Researcher: The target is the bacterial ribonuclease P protein component.

Target sequence: MKEPRSLTNRAQYTLVYRQGKVWVTSLLVMKAMLNGLSLSRYGFAVTKKVGKAVQRNRLKRLLREIMRLQSLRPGWDIVLIARPAVVNTDYHQLEQAVTKLLDRAKLLESNEWLN

Starting minibinder: MELTEEEQNIRLAAHFLGQVIALRGLKRELLEQGNSKKDAEAVVAIFMQVQMGETLTDEEIQEVYEYFLAGKSDEEVYELLLRLVRAANERAKQ

Here is the predicted structure of the unmutated complex.
């Protein structure tokens, strides 16, 4: 069963790739854009250069679990793309990288600092 | 509406050209954010693989990437893409 918060088809990914703003770390690239909906959706891309199919699928599952636990602001379509360096990381490092990107992009509900 | 095989190739090559053009903008955006040229170009390569990898081989994507780095014109990139898309279409028939 597909999760209701998932990007599910090529057209959705293509739109985010084309129109979304980019944020980069050594481990991840993120594209994100407003979607006009009352919820946020996310998807993942992992190229063959990251590893074998089993490793890539495991990585997608880890990223999905990390994203599932995030308190995302509503209304965003988000694609996370793993860079090859992720093969040398553990779960904690990956989770920190995801949280840092989301914080930099101001996509977390609970992370706003009012000044 | 029914398209000929060559019309389908032309449309897909044009679609890929649009992606390459957008990647020039992505590179500029990454450089403006303070990323190095080397890192911005690495990110472009990732996007090519993600967007074209279901159709083109790794070697074919490398050719597109080399044209991108060399600053080839839209016409030169389109001609390459049309050739590669035709080859991909022939592979799909087997």
């Amino acid at each position: 069963m597909k999760e209701p918060r998932s990007l599910t088809n090529r057209a959705q990914y293509t739109l985010v790739y084309r129109q979304g703003k980019v944020w980069v770390t050594s481990l991840l690239v993120m594209k994100a854009m407003l979607n006009g909906l009352s919820l946020s959706r996310y998807g993942f891309a992992v190229t063959k250069k990251v590893g074998k199919a089993v490793q890539r699928n495991r990585l997608k599952r880890l990223l999905r679990e990390i994203m599932r636990l995030q308190s995302l602001r509503p209304g965003w379509d988000i694609v996370l793309i793993a860079r090859p360096a992720v093969v040398n990381t553990d779960y904690h490092q990956l989770e920190q990288a995801v949280t840092k990107l989301l914080d930099r992009a101001k996509l977390l509900e609970s992370n706003e600092w009012l000044n | 509406m029914e398209l000929t095989e060559e019309e389908q190739n032309i449309r897909l090559a044009a679609h890929f050209l649009g992606q390459v053009i957008a990647l020039r903008g992505l590179k500029r955006e990454l450089l403006e954010q303070g990323n190095s040229k080397k890192d911005a170009e690495a990110v472009v390569a990732i996007f090519m693989q993600v967007q074209m990898g279901e159709t083109l081989t790794d070697e074919e994507i490398q050719e597109v990437y080399e044209y991108f780095l060399a600053g080839k014109s839209d016409e030169e990139v389109y001609e390459l893409l049309l050739r590669l898309v035709r080859a991909a279409n022939e592979r799909a028939k087997q």

Modeller: Every structure and outcome here comes from computational prediction, and none is measured.

Researcher: The binder's I46, in helix 2, rests against target R83. Should I prioritize I46→L when choosing which binders to make?

Modeller: Yes, predicted binding rises sharply, and this becomes the parent for the next round. L46 contacts target I81 instead. Moving the side chain's branch point probably suits that hydrophobic surface.

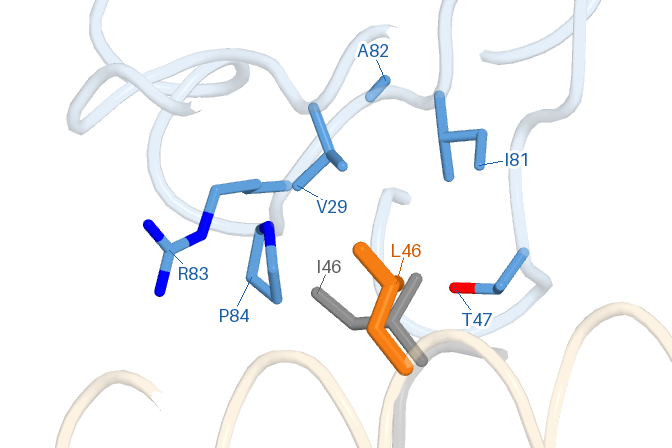
I46→L near target I81 and R83, with the old side chain gray, the new one orange and target residues blue. Throughout, dashed lines are the polar contacts of just the one model drawn; the description keeps to bonds found in a majority of the models.

Researcher: Binder F47 lies against target Y17, V29, K31 and I81. If I introduce F47→R, does binding go down?

Modeller: Yes, predicted binding drops steeply, so the parent stays. The model cannot place this variant reliably. Arginine likely fares poorly by bringing positive charge into a largely hydrophobic patch beside a lysine.

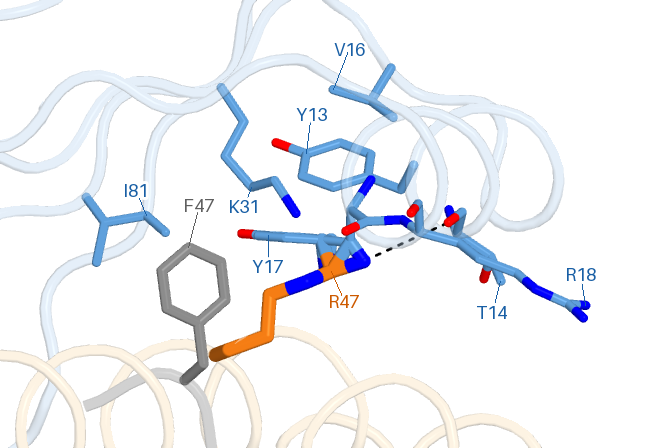
F47→R with target Y17, K31 and I81.

Researcher: In binder helix 1, L26 touches target V22. Tell me what L26→M does to affinity.

Modeller: It raises predicted affinity and joins the parent. M26 keeps V22 and reaches target K31, perhaps because it is longer and more flexible. Binder L30 also gains contact with target V24, and binder L46 with target R83.

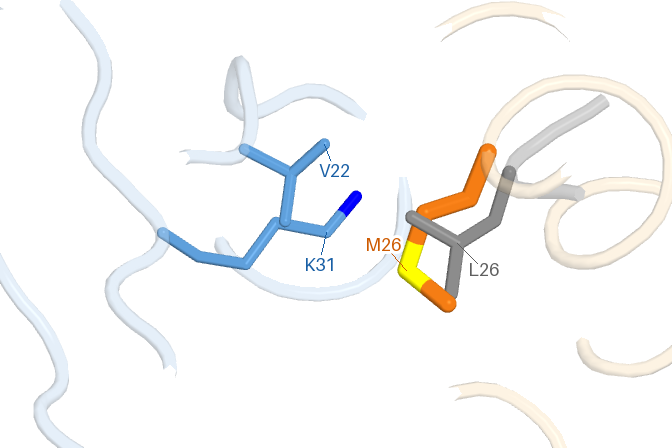
L26→M with target V22 and K31.

Researcher: Binder Q51 leans on target Y17. I'm worried Q51→L might wreck binding. Should I be?

Modeller: No, it seems to leave predicted binding alone, and the parent keeps glutamine. Leucine also meets Y17, suggesting that this contact doesn't need the amide.

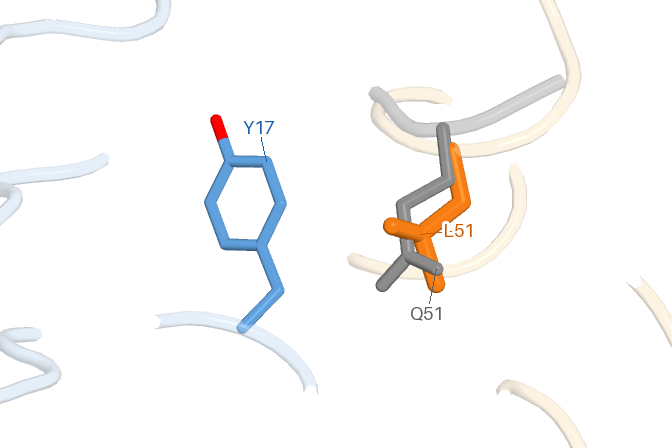
Q51→L beside target Y17.

Researcher: N35, in a binder loop, grazes target V24. Would N35→Q make the binder better?

Modeller: Probably not; it looks unchanged in the prediction and isn't kept. The longer glutamine settles against V24, but that contact apparently adds little.

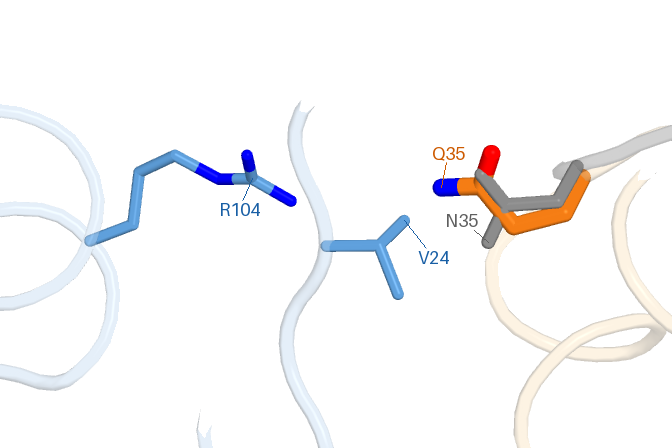
N35→Q with target V24 and R104.

Researcher: Binder E29 contacts target K21 and V22 and hydrogen-bonds to the V22 backbone. Should I prioritize E29→A?

Modeller: No, deprioritize it; predicted binding falls, so E29 stays. Alanine only brushes V22. Losing both the hydrogen bond and the packing along this target strand is the likely cost.

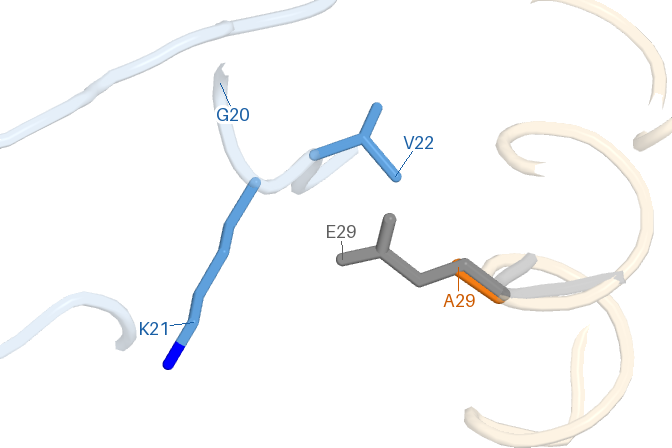
E29→A with target G20, K21 and V22.

Researcher: Binder Q19 skims target T14 and R18, while F47 sits against target Y17, V29, K31 and I81. If I introduce Q19→D and F47→M together, does binding go down?

Modeller: No, predicted binding goes up, and both mutations enter the parent. D19 forms a salt bridge with R18, while M47 keeps Y17 and I81. Binder V43 picks up target V24, and binder M26 loses target K31. The new charge pair may help while methionine preserves hydrophobic packing, but neither mutation can be credited separately.

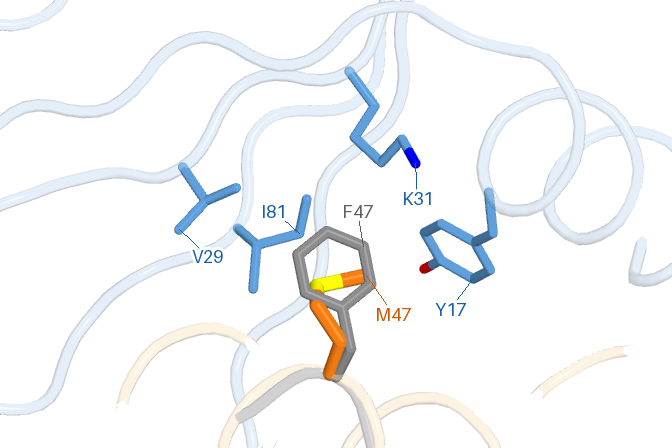
F47→M with target Y17, V29, K31 and I81.

Researcher: Binder Q49 makes only glancing contact with target T47 and K49. What does Q49→R do to affinity?

Modeller: It leaves computed affinity unchanged, so the parent stands. Arginine lies against the target's K49, where like charges might offset any packing benefit.

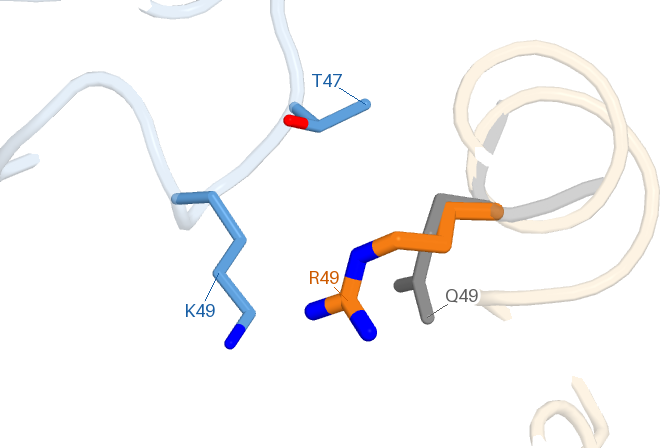
Q49→R with target T47 and K49.

Researcher: Should I worry about Q49→W, replacing that same glutamine at the fringe of target T47 and K49?

Modeller: No, modelled binding stays about level, and the mutation is set aside. Tryptophan presses against target K49, and binder D58 gains a salt bridge to that lysine. These added contacts don't explain the flat result.

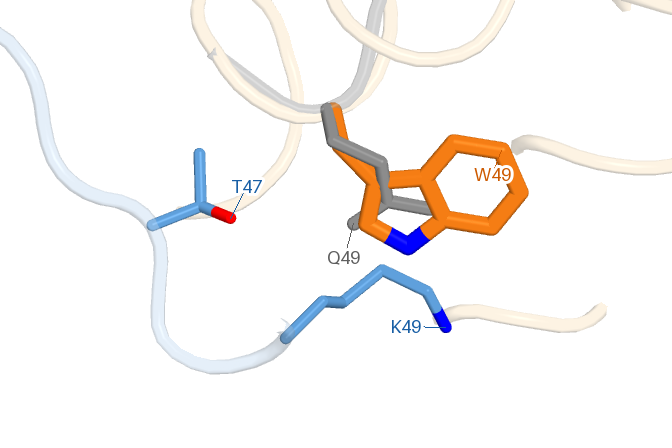
Q49→W with target T47 and K49.

Researcher: In the parent, D58 on helix 3 hardly reaches target K49. Would D58→A make the binder better?

Modeller: Probably not; the prediction looks unchanged, and D58 remains. Alanine has no persistent target contact, and there was presumably little to lose.

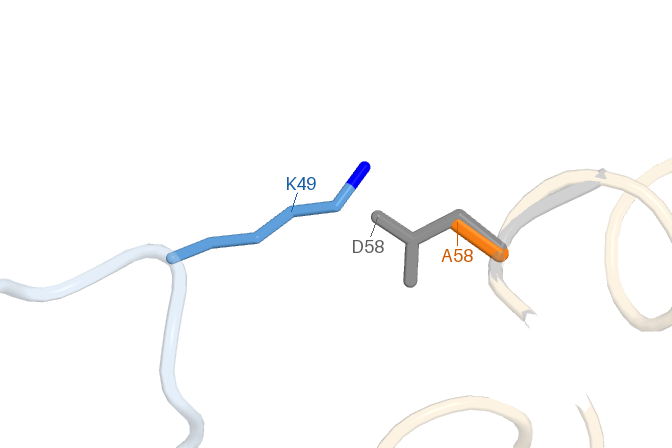
D58→A near target K49.

Researcher: Binder E29 contacts target K21 and V22, including the backbone hydrogen bond, and L46 touches target I81 and R83. Should I prioritize E29→W with L46→F?

Modeller: No, predicted binding falls, and neither is kept. W29 preserves the old contacts, and F46 adds target V29 and P84. Binder V50 gains target I81, and binder D58 pairs with target K49. However, the binder loses Q33's hydrogen bond to target V22, D39's salt bridge to target R83 and V43's contact with target V29. The bulkier rings may shift the binder, though this round can't assign blame to either.

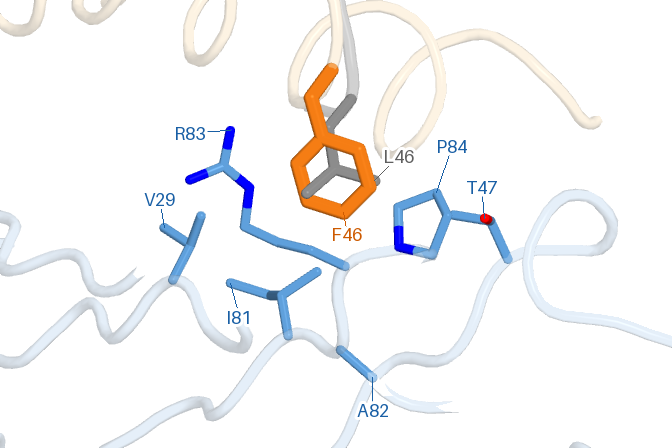
L46→F with target V29, I81, R83 and P84.

Researcher: Binder D39 forms that salt bridge with target R83. If I introduce D39→E, does binding go down?

Modeller: No, it holds steady in the prediction, and the parent keeps aspartate. Glutamate makes the same bridge, so either length seems acceptable.

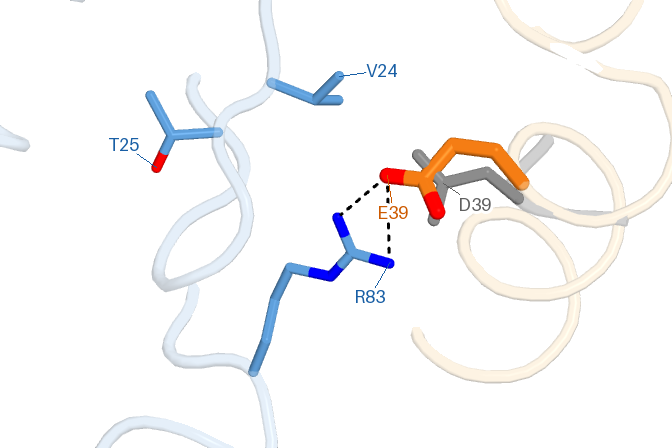
D39→E with target V24, T25 and R83.

Researcher: Binder H15 hydrogen-bonds to target R18 through backbone and side chain, and binder A22 rests on that arginine too. Tell me what H15→F plus A22→S does to affinity.

Modeller: The pair leaves predicted affinity unchanged and isn't carried forward. F15 keeps the backbone bond and trades the other for packing against target T14 and R18. S22 still touches R18 and adds a hydrogen bond to its backbone. Gains and losses may balance.

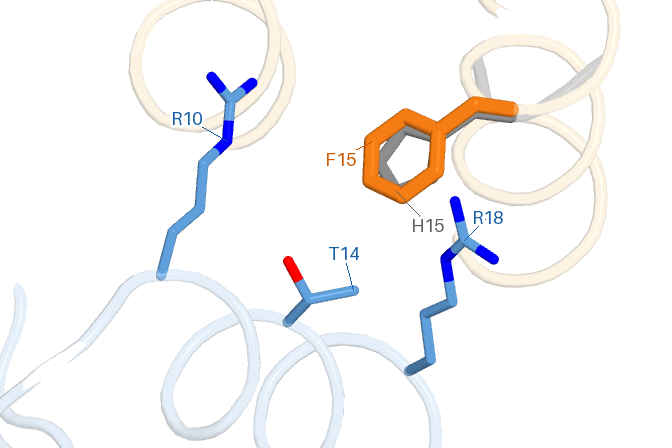
H15→F with target R10, T14 and R18.

Researcher: Back at binder Q49, with its light touch on target T47 and K49, might Q49→M wreck binding?

Modeller: No, it is expected to leave binding alone, so Q49 stays. Methionine contacts target K49, as arginine and tryptophan do. With such different side chains faring alike, packing on that lysine probably matters little.

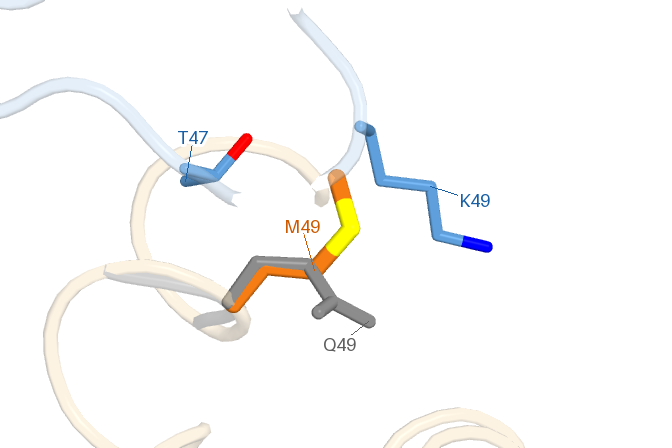
Q49→M with target T47 and K49.

Researcher: Would H15→F alone, replacing the histidine that hydrogen-bonds to target R18, make the binder better?

Modeller: Probably not; computed binding looks unchanged, and H15 stays. The ring again lies against target T14 and R18 with the backbone bond intact. This suggests that A22→S wasn't masking a benefit.

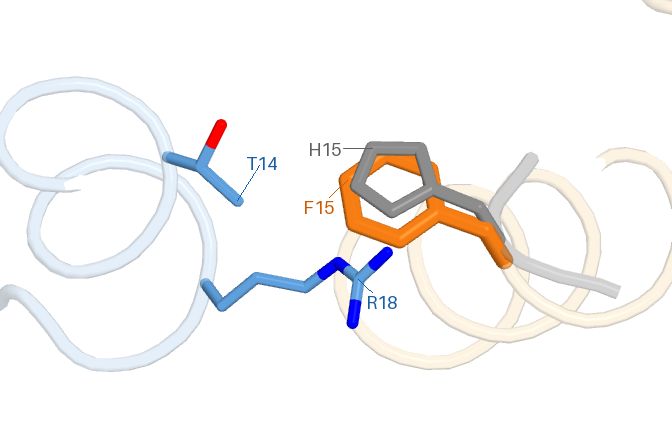
H15→F with target T14 and R18.

Researcher: Binder H15 has those bonds to target R18, while N89 in binder helix 4 has no lasting target contact. Should I prioritize H15→F with N89→R?

Modeller: There's no particular reason to; predicted binding is unchanged, and so is the parent. F15 repeats its contacts with target T14 and R18. R89 doesn't engage the target either, which is probably why it adds nothing.

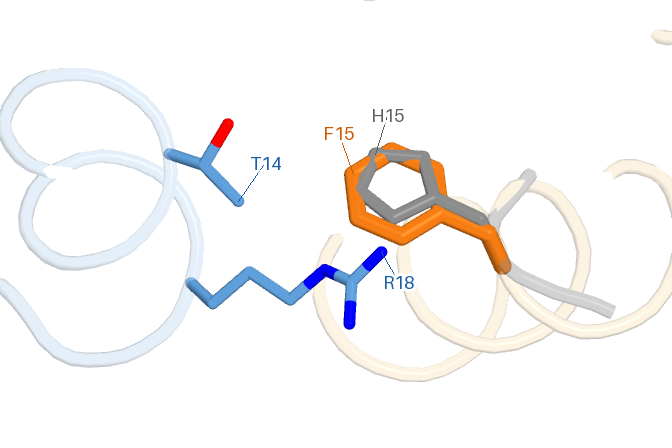
H15→F beside target T14 and R18.

Researcher: Binder Q33 hydrogen-bonds to the backbone of target V22. If I introduce Q33→E, does binding go down?

Modeller: No, modelled binding holds steady, and the parent is retained. Glutamate lacks the amide's hydrogen-bond donor and makes no stable target contact, so that bond appears dispensable on its own.

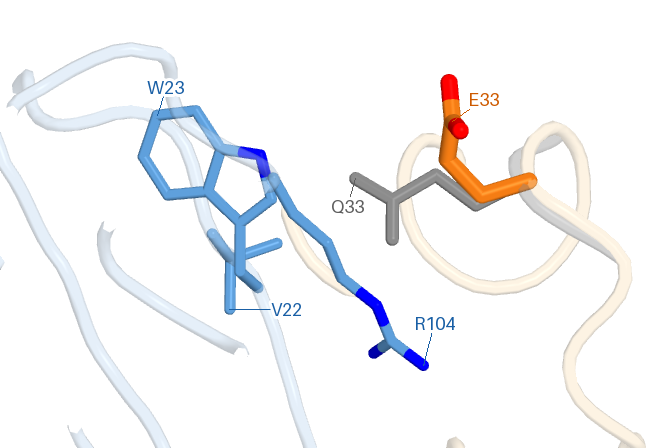
Q33→E with target V22, W23 and R104.

Researcher: Which design comes out best overall?

Modeller: The one carrying Q19→D, L26→M, I46→L and F47→M. It is predicted to bind far better than the start, with a confidently modelled interface.

Final sequence: MELTEEEQNIRLAAHFLGDVIALRGMKRELLEQGNSKKDAEAVVALMMQVQMGETLTDEEIQEVYEYFLAGKSDEEVYELLLRLVRAANERAKQ

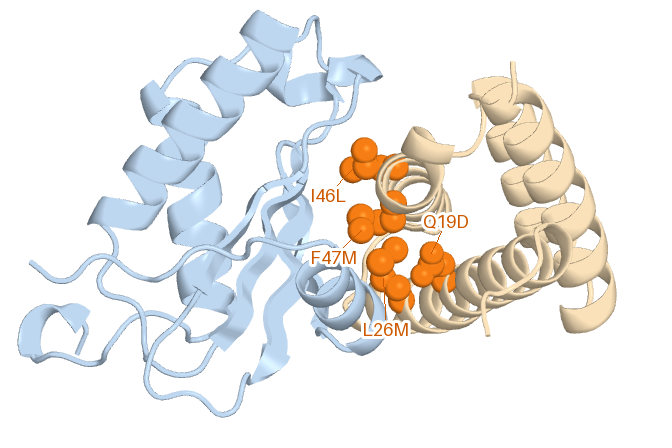
The final complex, with the target pale blue, the binder pale orange and side chains that differ from the start as orange spheres.

Researcher: What does this target want from a binder?

Modeller: The predictions favor medium-sized hydrophobic side chains against the target's strands and neighboring Y17. On binder helix 2, that means leucine rather than isoleucine at 46, against target I81 and R83, and a nonpolar residue such as methionine at 47, against target Y17 and I81, flanked by the binder's V43 and V50. On helix 1, they favor methionine at 26 beside target V22, and a residue at 29, such as glutamate, that can pack along that strand and hydrogen-bond to it.

Around this core, binder D19, D39 and E54 pair with target R18, R83 and R10 respectively, so acidic residues seem well suited, although no bridge's contribution is isolated. The substitutions at binder positions 15, 33, 35, 49, 51 and 58 make little predicted difference, even when they add contacts. The predictions argue against arginine at 47, trimming 29 to alanine, and placing large aromatic rings at 29 and 46 together.